# Minibinder mutations against a CinA C-terminal domain-containing protein

The surface this minibinder covers is a largely helical face of a bacterial CinA C-terminal domain-containing protein, where hydrophobic side chains are bordered by charged ones. All structures and binding effects described here are computed, and none is measured.

Target sequence: MAREGLTVSVAESATGGMLGALITDRPGSSAYFLGGVIAYADEAKRDELGVPAALLTRYGAVSREVAVAMAEGARKRFGTALAASTTGIAGPDSDGSAKPVGLTYIAIASDWGKRCEEYMFTGDRWSNRRQATTQALELLLEEARAGAGRQTRKPA

Starting binder: MRPELKAEVRRNEETGRLYAVATYTFPDGRQIVVALPIDDRERDYKDALLLVQLAAVNQVARQ

Backbone model:
Amino acid sequence: MAREGLTVSVAESATGGMLGALITDRPGSSAYFLGGVIAYADEAKRDELGVPAALLTRYGAVSREVAVAMAEGARKRFGTALAASTTGIAGPDSDGSAKPVGLTYIAIASDWGKRCEEYMFTGDRWSNRRQATTQALELLLEEARAGAGRQTRKPA
Amino acid sequence: MRPELKAEVRRNEETGRLYAVATYTFPDGRQIVVALPIDDRERDYKDALLLVQLAAVNQVARQ
Repeated sequence: MAREGLTVSVAESATGGMLGALITDRPGSSAYFLGGVIAYADEAKRDELGVPAALLTRYGAVSREVAVAMAEGARKRFGTALAASTTGIAGPDSDGSAKPVGLTYIAIASDWGKRCEEYMFTGDRWSNRRQATTQALELLLEEARAGAGRQTRKPA
Repeated sequence: MRPELKAEVRRNEETGRLYAVATYTFPDGRQIVVALPIDDRERDYKDALLLVQLAAVNQVARQ
């Protein structure tokens, strides 16, 4: 897949496809958005995104380490300049760990680096998933702007 | 002059339809403008404004 411009892919767990749906709801998204993986089960994170099993065992699926690995996996799988990942506990019940309901990690992997932010959402299940989706867009835009700045700088 | 990215909601005066509009201004003053329609049922425009900016940045990167 050619990497012209700032192409985008996604790796979604807690958001369940909402991020991809939000992006594709707008006309013209095919110019930059290539696709994504809904990796809801740990097996899907491992098998489809290449998340190392050791990270899942050591840190759990809702973790900075797994969020970053998911984003890197999507970027590699789709050959995109950027990829965003979401993993979290939307509620109403916990995931069986000591981690609180609402805990969510959103990561961006890109040609120029990696970034992961932790969020604590305090709404119901739908609201938490929706908030995670919007925050992933914010973070993605921030990283895309950083990438565009690099491409518009004077050549060496 | 530094590049600038701005976004706003605009209403088409003839049809009444709302658009999220992003304007990217290059250092030389040239501009790329992207507009995306806003559904009448949307309750806030944050996602539309984020997405139109992302579209604009992608278009800039393709230059």

The 63-residue binder lays its helix across target L22, Y32, L137 and L141, while a strand and a loop meet target R26. Each variant is built on, and compared with, the best design so far, called the template.

## 1. Y24W and D47L

The prediction places Y24W with D47L far below the template. Binder Y24, on the second strand, has no steady target contact. Binder D47, on the helix, forms a salt bridge with target R130, hydrogen-bonds to T134 and packs against L22, T134 and L137. Leucine cannot make either polar bond, but the variant has no reliable pose and the two mutations cannot be judged separately.

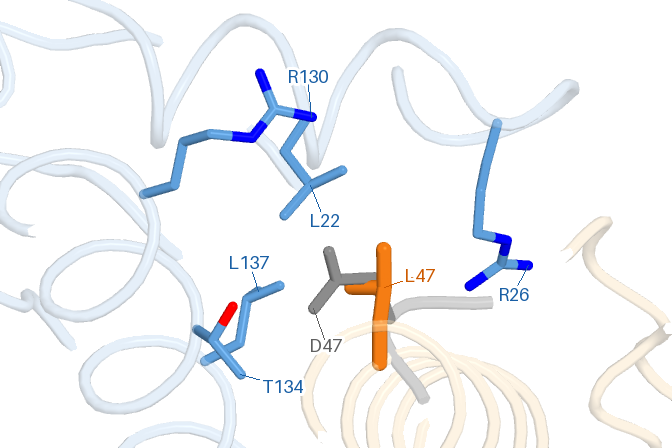
D47L near target L22, R26, R130, T134 and L137, with the old side chain gray, the new one orange and target residues blue. Throughout, dashed lines are the polar contacts of just the one model drawn; the text counts only contacts that most of the models share.

## 2. V57P

After V57P, the binder is expected to lose much of the template's affinity. Binder V57 rests against target A144 and R145, whereas the proline variant finds no convincing placement. Proline lacks a backbone amide hydrogen and probably distorts the helix that supplies most of the interface.

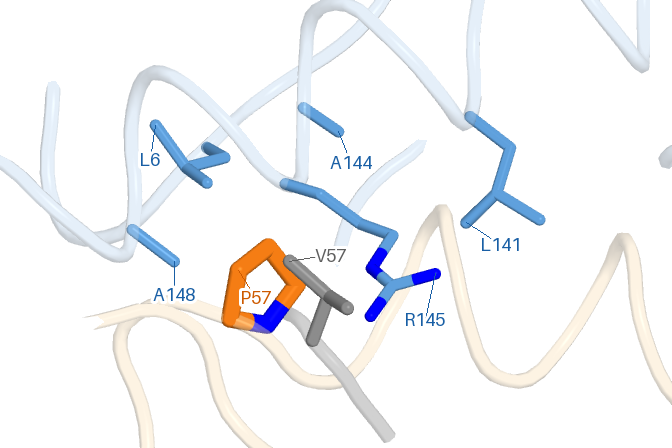
V57P, overlaid on the template's pose, near target L141, A144, R145 and A148.

## 3. P37K and E42K

Predicted affinity falls with P37K and E42K. Binder P37, on the third strand, only grazes target R26, while loop residue E42 forms a salt bridge with it. The variant's pose is uncertain. Two new positive charges near an arginine could be repulsive, though neither lysine is tested alone.

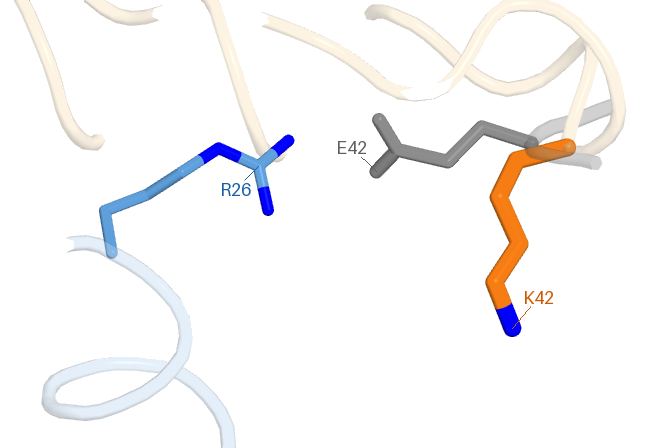
E42K beside target R26.

## 4. D47E and L54G

The D47E, L54G variant is modelled to bind far less tightly than the template. Glutamate keeps the charge of binder D47 but lengthens its reach toward target R130 and T134. Glycine removes the side chain that binder L54 sets against target Y32, and it also tends to destabilize helices. Either could explain why no dependable pose emerges.

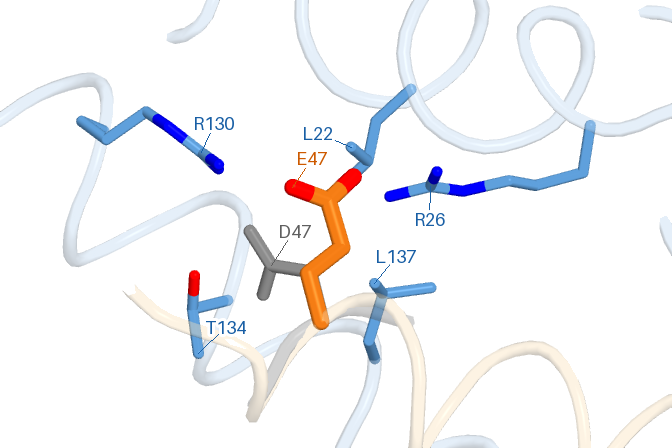
D47E, overlaid on the template's pose, near target L22, R130, T134 and L137.

## 5. E42K and Q53E

E42K with Q53E comes out far below the template in predicted binding. The first reverses the binder charge paired with target R26. The second puts an acid where binder Q53 lies against target L141, and a charge may be costly beside that leucine. With no trustworthy pose, their separate effects are unknown.

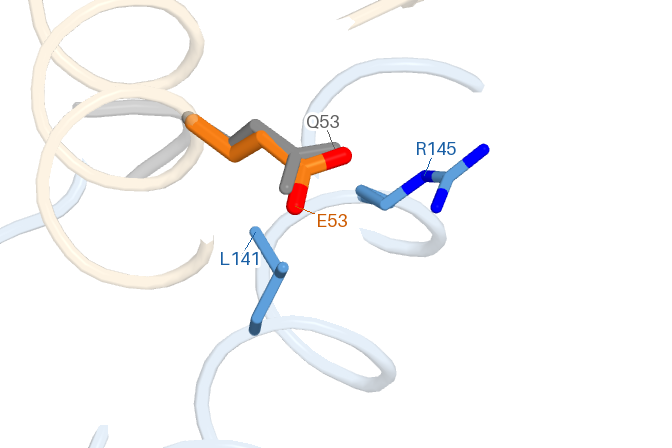
Q53E near target L141 and R145.

## 6. L51K

After L51K, a large loss of affinity is predicted. Binder L51 nestles among target L22, I23, R26 and L137, and the lysine variant cannot be placed with confidence. The likely cause is a positive charge forced into a hydrophobic patch with an arginine at its rim.

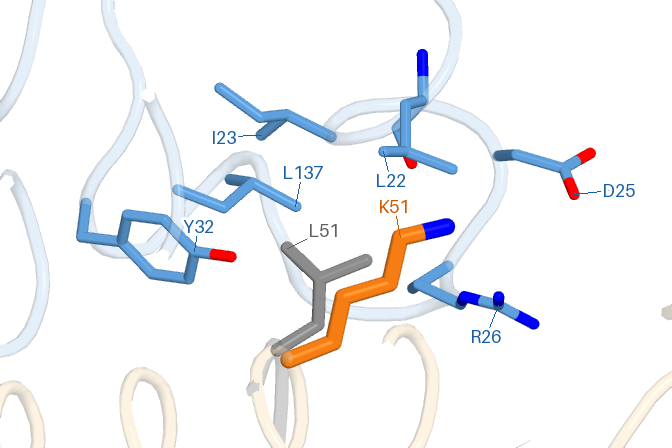
L51K, overlaid on the template's pose, near target L22, I23, R26 and L137.

## 7. L36M and A61I

Computed affinity is reduced with L36M and A61I. On the binder's third strand, M36 lies against target R26 as leucine does. Near the helix end, binder I61 keeps alanine's contacts with target G5 and L6 and also reaches A148 and Q151. The added contacts do not explain the loss.

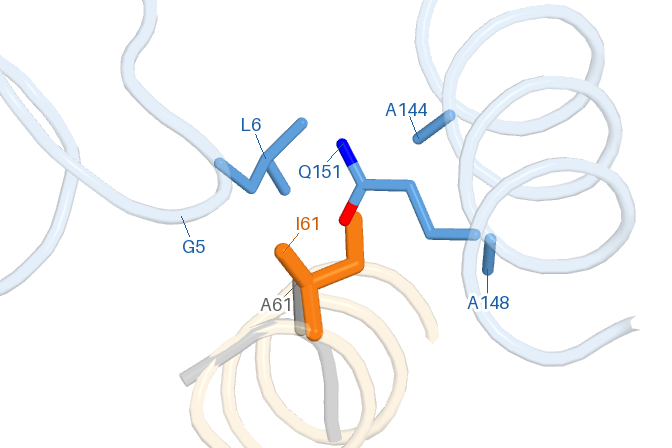
A61I near target G5, L6, A148 and Q151.

## 8. L50F

The L50F variant is expected to bind much more weakly than the template. Binder L50 fits against target L137 and E138, but phenylalanine leaves the pose unresolved. Both side chains are hydrophobic, so shape is the probable problem: a broad, rigid ring may not fit between the helices.

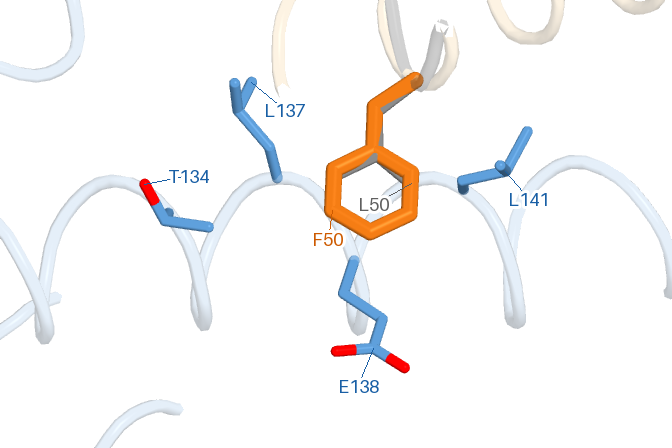
L50F near target T134, L137, E138 and L141.

## 9. L36Y and N58M

The prediction puts L36Y with N58M above the template. Binder Y36 keeps the contact with target R26, and its ring suits an arginine neighbor. Binder N58 hydrogen-bonds to the backbone of target L6 and touches Y32; M58 gives up that bond and packs against both residues. Binder L54 also gains target L140 and L141.

Better hydrophobic packing is a plausible reason, although this pair alone cannot apportion credit. Both mutations enter the template.

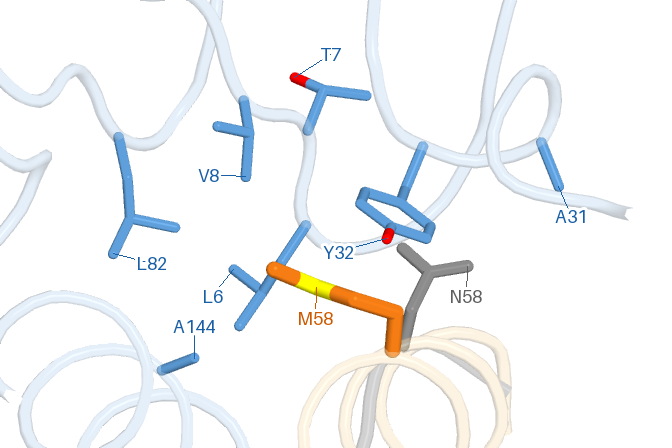
N58M near target L6, V8, Y32 and A144.

## 10. F26W and E42K

After F26W and E42K, predicted affinity is about level with the template's. Binder F26, on the second strand, loses its contact with target T152 on becoming tryptophan, and binder K42 makes no lasting contact in place of the salt bridge. The backbone of binder P37 gains a hydrogen bond to target R26, perhaps compensating, while binder L54 loses target L140. The salt bridge appears dispensable in this setting. Neither mutation is kept.

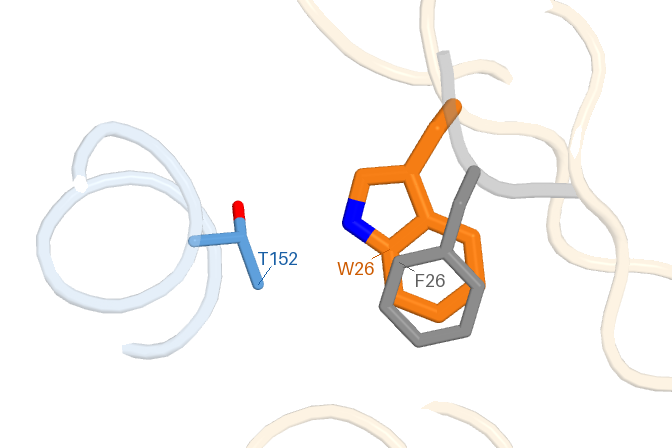
Binder F26W beside target T152.

## 11. E42Y and A48I

Modelled affinity drops sharply with E42Y and A48I. Binder Y42 trades the salt bridge with target R26 for a hydrogen bond to D25. On the binder helix, A48 brushes target R26, but I48 has no steady contact. The pose shifts, with binder L51 losing target I23 and R26, and binder L54 losing L140. Either larger side chain might displace the helix.

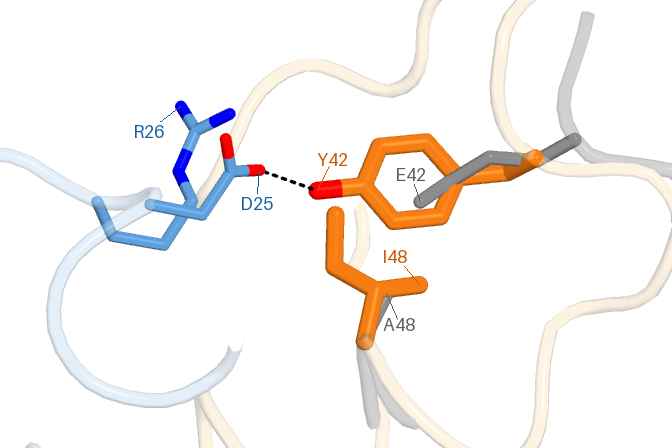
E42Y and A48I near target D25 and R26.

## 12. Y24W

The Y24W variant is predicted to bind far less tightly than the template. Binder Y24 just reaches target T152, whereas tryptophan packs against A148. That contact does not account for the result, though the larger ring may disturb the binder's own packing. This mutation could therefore have contributed to the loss in variant 1.

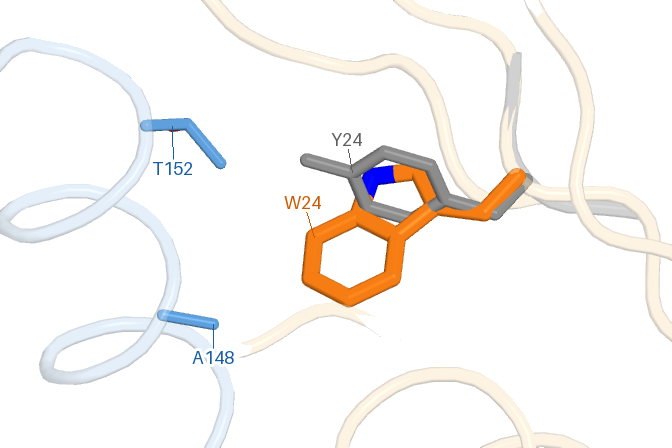
Y24W near target A148 and T152.

## 13. A48V

A48V ranks above the template in predicted binding. Like alanine, binder V48 only skims target R26. The backbone of binder P37 gains a hydrogen bond to that arginine, while binder L51 loses target I23 and binder L54 loses L140. The benefit may be indirect, with a little extra bulk settling the binder around R26, but the contacts give no firm answer. A48V joins the template.

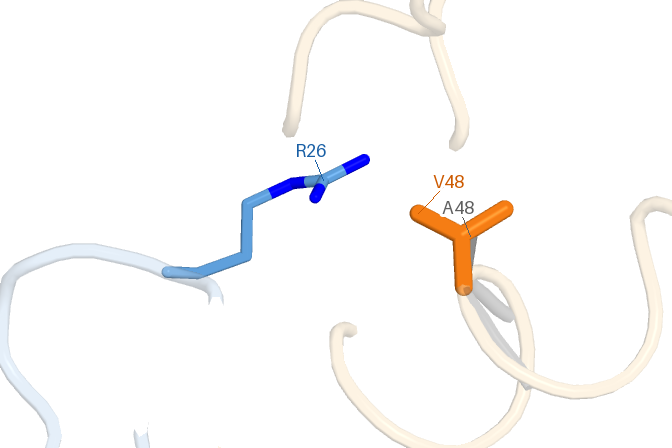
A48V beside target R26.

## 14. Y36M

After Y36M, affinity is expected to stay about the same. Methionine lies against target R26 just as tyrosine does, so an aromatic ring seems unnecessary at binder position 36. This also points toward A61I as the liability in variant 7, although the background differs. The template retains Y36.

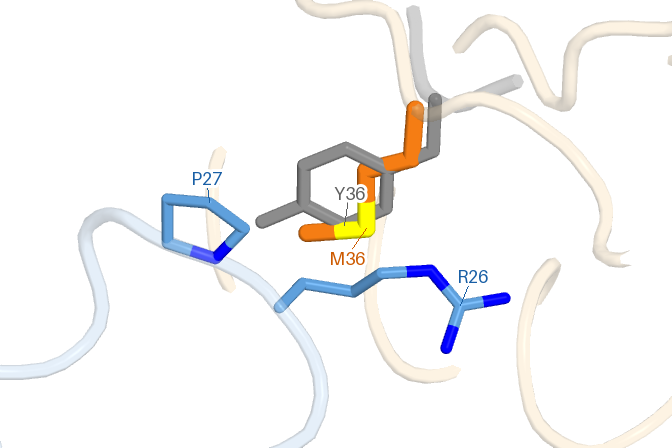
Y36M near target R26 and P27.

## 15. M58N

Predicted affinity is greatly reduced by M58N, which restores the starting residue. Binder N58 still touches target Y32 but loses L6, and its original hydrogen bond does not return. The pose shifts, and binder L54 parts from target L141. This single reversal supports methionine as an important part of the gain in variant 9, probably by anchoring this end of the helix.

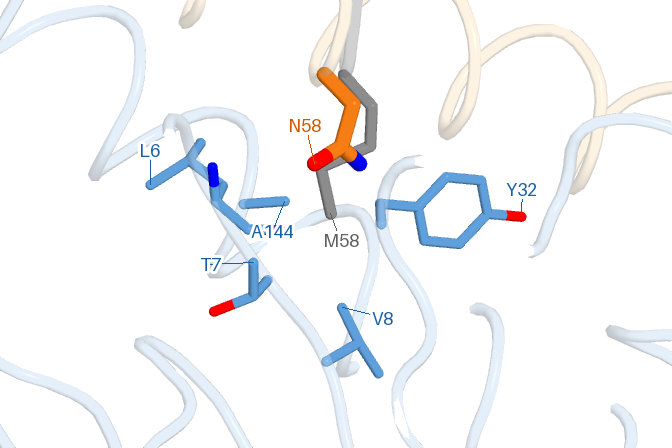
M58N near target L6, V8, Y32 and A144.

## 16. L50M and A61E

The L50M, A61E variant is computed to bind less tightly than the template. Binder M50 keeps target L137 and E138 and adds L141. Binder E61 loses alanine's packing against target L6 and only brushes E4, G5 and Q151, bringing like charges close at E4.

Binder Y24, V48 and L54 gain contacts with target A148, R26 and L140, respectively. However, binder D47 loses its hydrogen bond to target T134, and binder V57 loses R145. Either mutation could drive the decline.

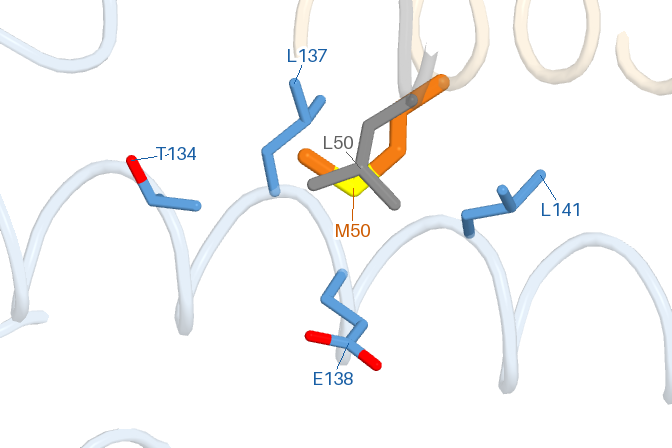
L50M near target T134, L137, E138 and L141.

## 17. Y36V

The prediction places Y36V below the template. Valine still meets target R26, but the hydrogen bond from the backbone of binder P37 disappears. New packing by binder D47, V48 and L51 against target T134, R26 and I23, respectively, does not make up the difference. A short, branched side chain may support the arginine less well than tyrosine or methionine.

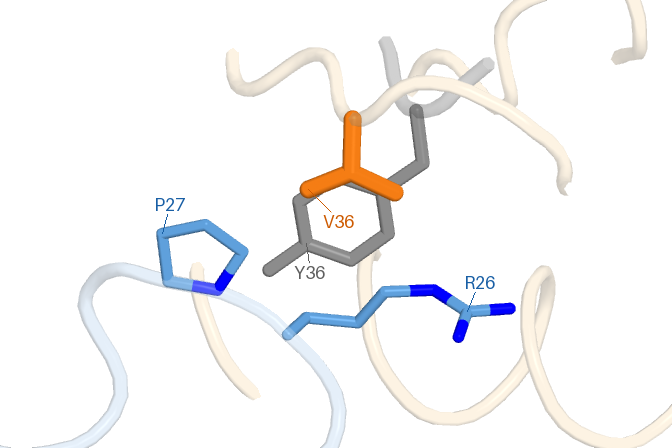
Y36V near target R26 and P27.

## 18. D47A

After D47A, a loss of affinity is predicted. In this template, binder D47 touches target L22 and hydrogen-bonds to T134, without its original salt bridge to R130. Alanine keeps only the L22 contact, which suggests that the hydrogen bond is worth having. The template retains D47.

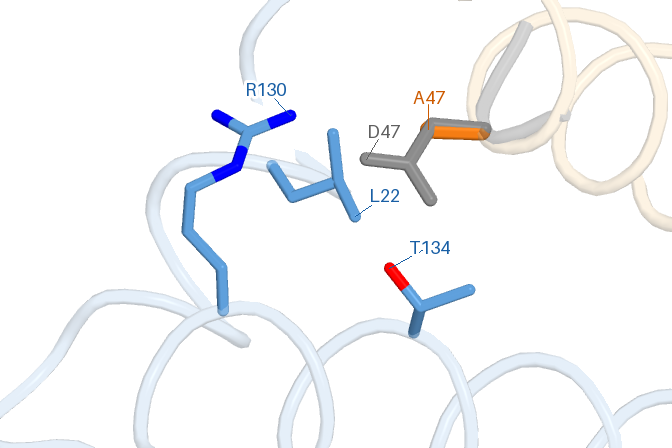
D47A near target L22, R130 and T134.

## What the predictions favor for this target

The best design is variant 13, carrying L36Y, A48V and N58M. It has a confidently modelled interface and is predicted to bind far better than the starting binder.

Final binder: MRPELKAEVRRNEETGRLYAVATYTFPDGRQIVVAYPIDDRERDYKDVLLLVQLAAVMQVARQ

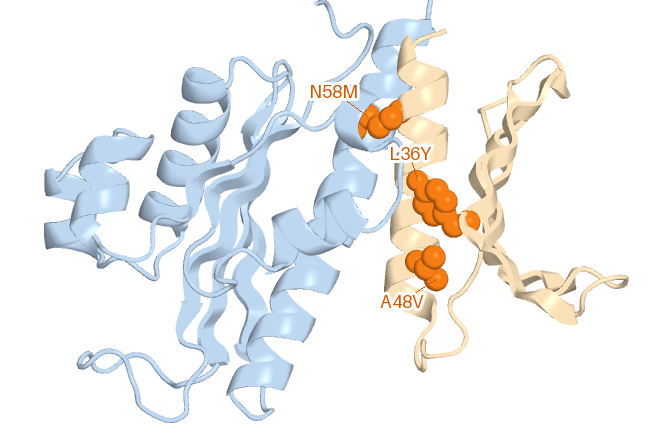
The final complex, with the target pale blue, the binder pale orange and side chains that differ from the start as orange spheres.

The predictions favor an unbroken binder helix with a closely fitted hydrophobic face. Binder L50 and L51 cover target L137, with L51 also meeting L22. Binder L54 covers target Y32 and L141, and V57 meets A144 and R145. At position 58, methionine against target L6 and Y32 is strongly preferred to asparagine. Alanine remains the choice at 61, although larger residues there are tested only in pairs.

At the polar edge, the predictions favor binder D47 bonding to target T134. Binder K46 pairs with target E138 but is never varied. Around target R26, they favor tyrosine or methionine at binder 36 and valine at 48, with the P37 backbone accepting a hydrogen bond. The salt bridge from binder E42 is retained but appears less essential.

The clearest binder substitutions to avoid are proline at 57, lysine at 51, phenylalanine at 50, tryptophan at 24 and asparagine at 58, followed by valine at 36 and alanine at 47. On this surface, side-chain fit appears to matter more than added bulk or extra contacts.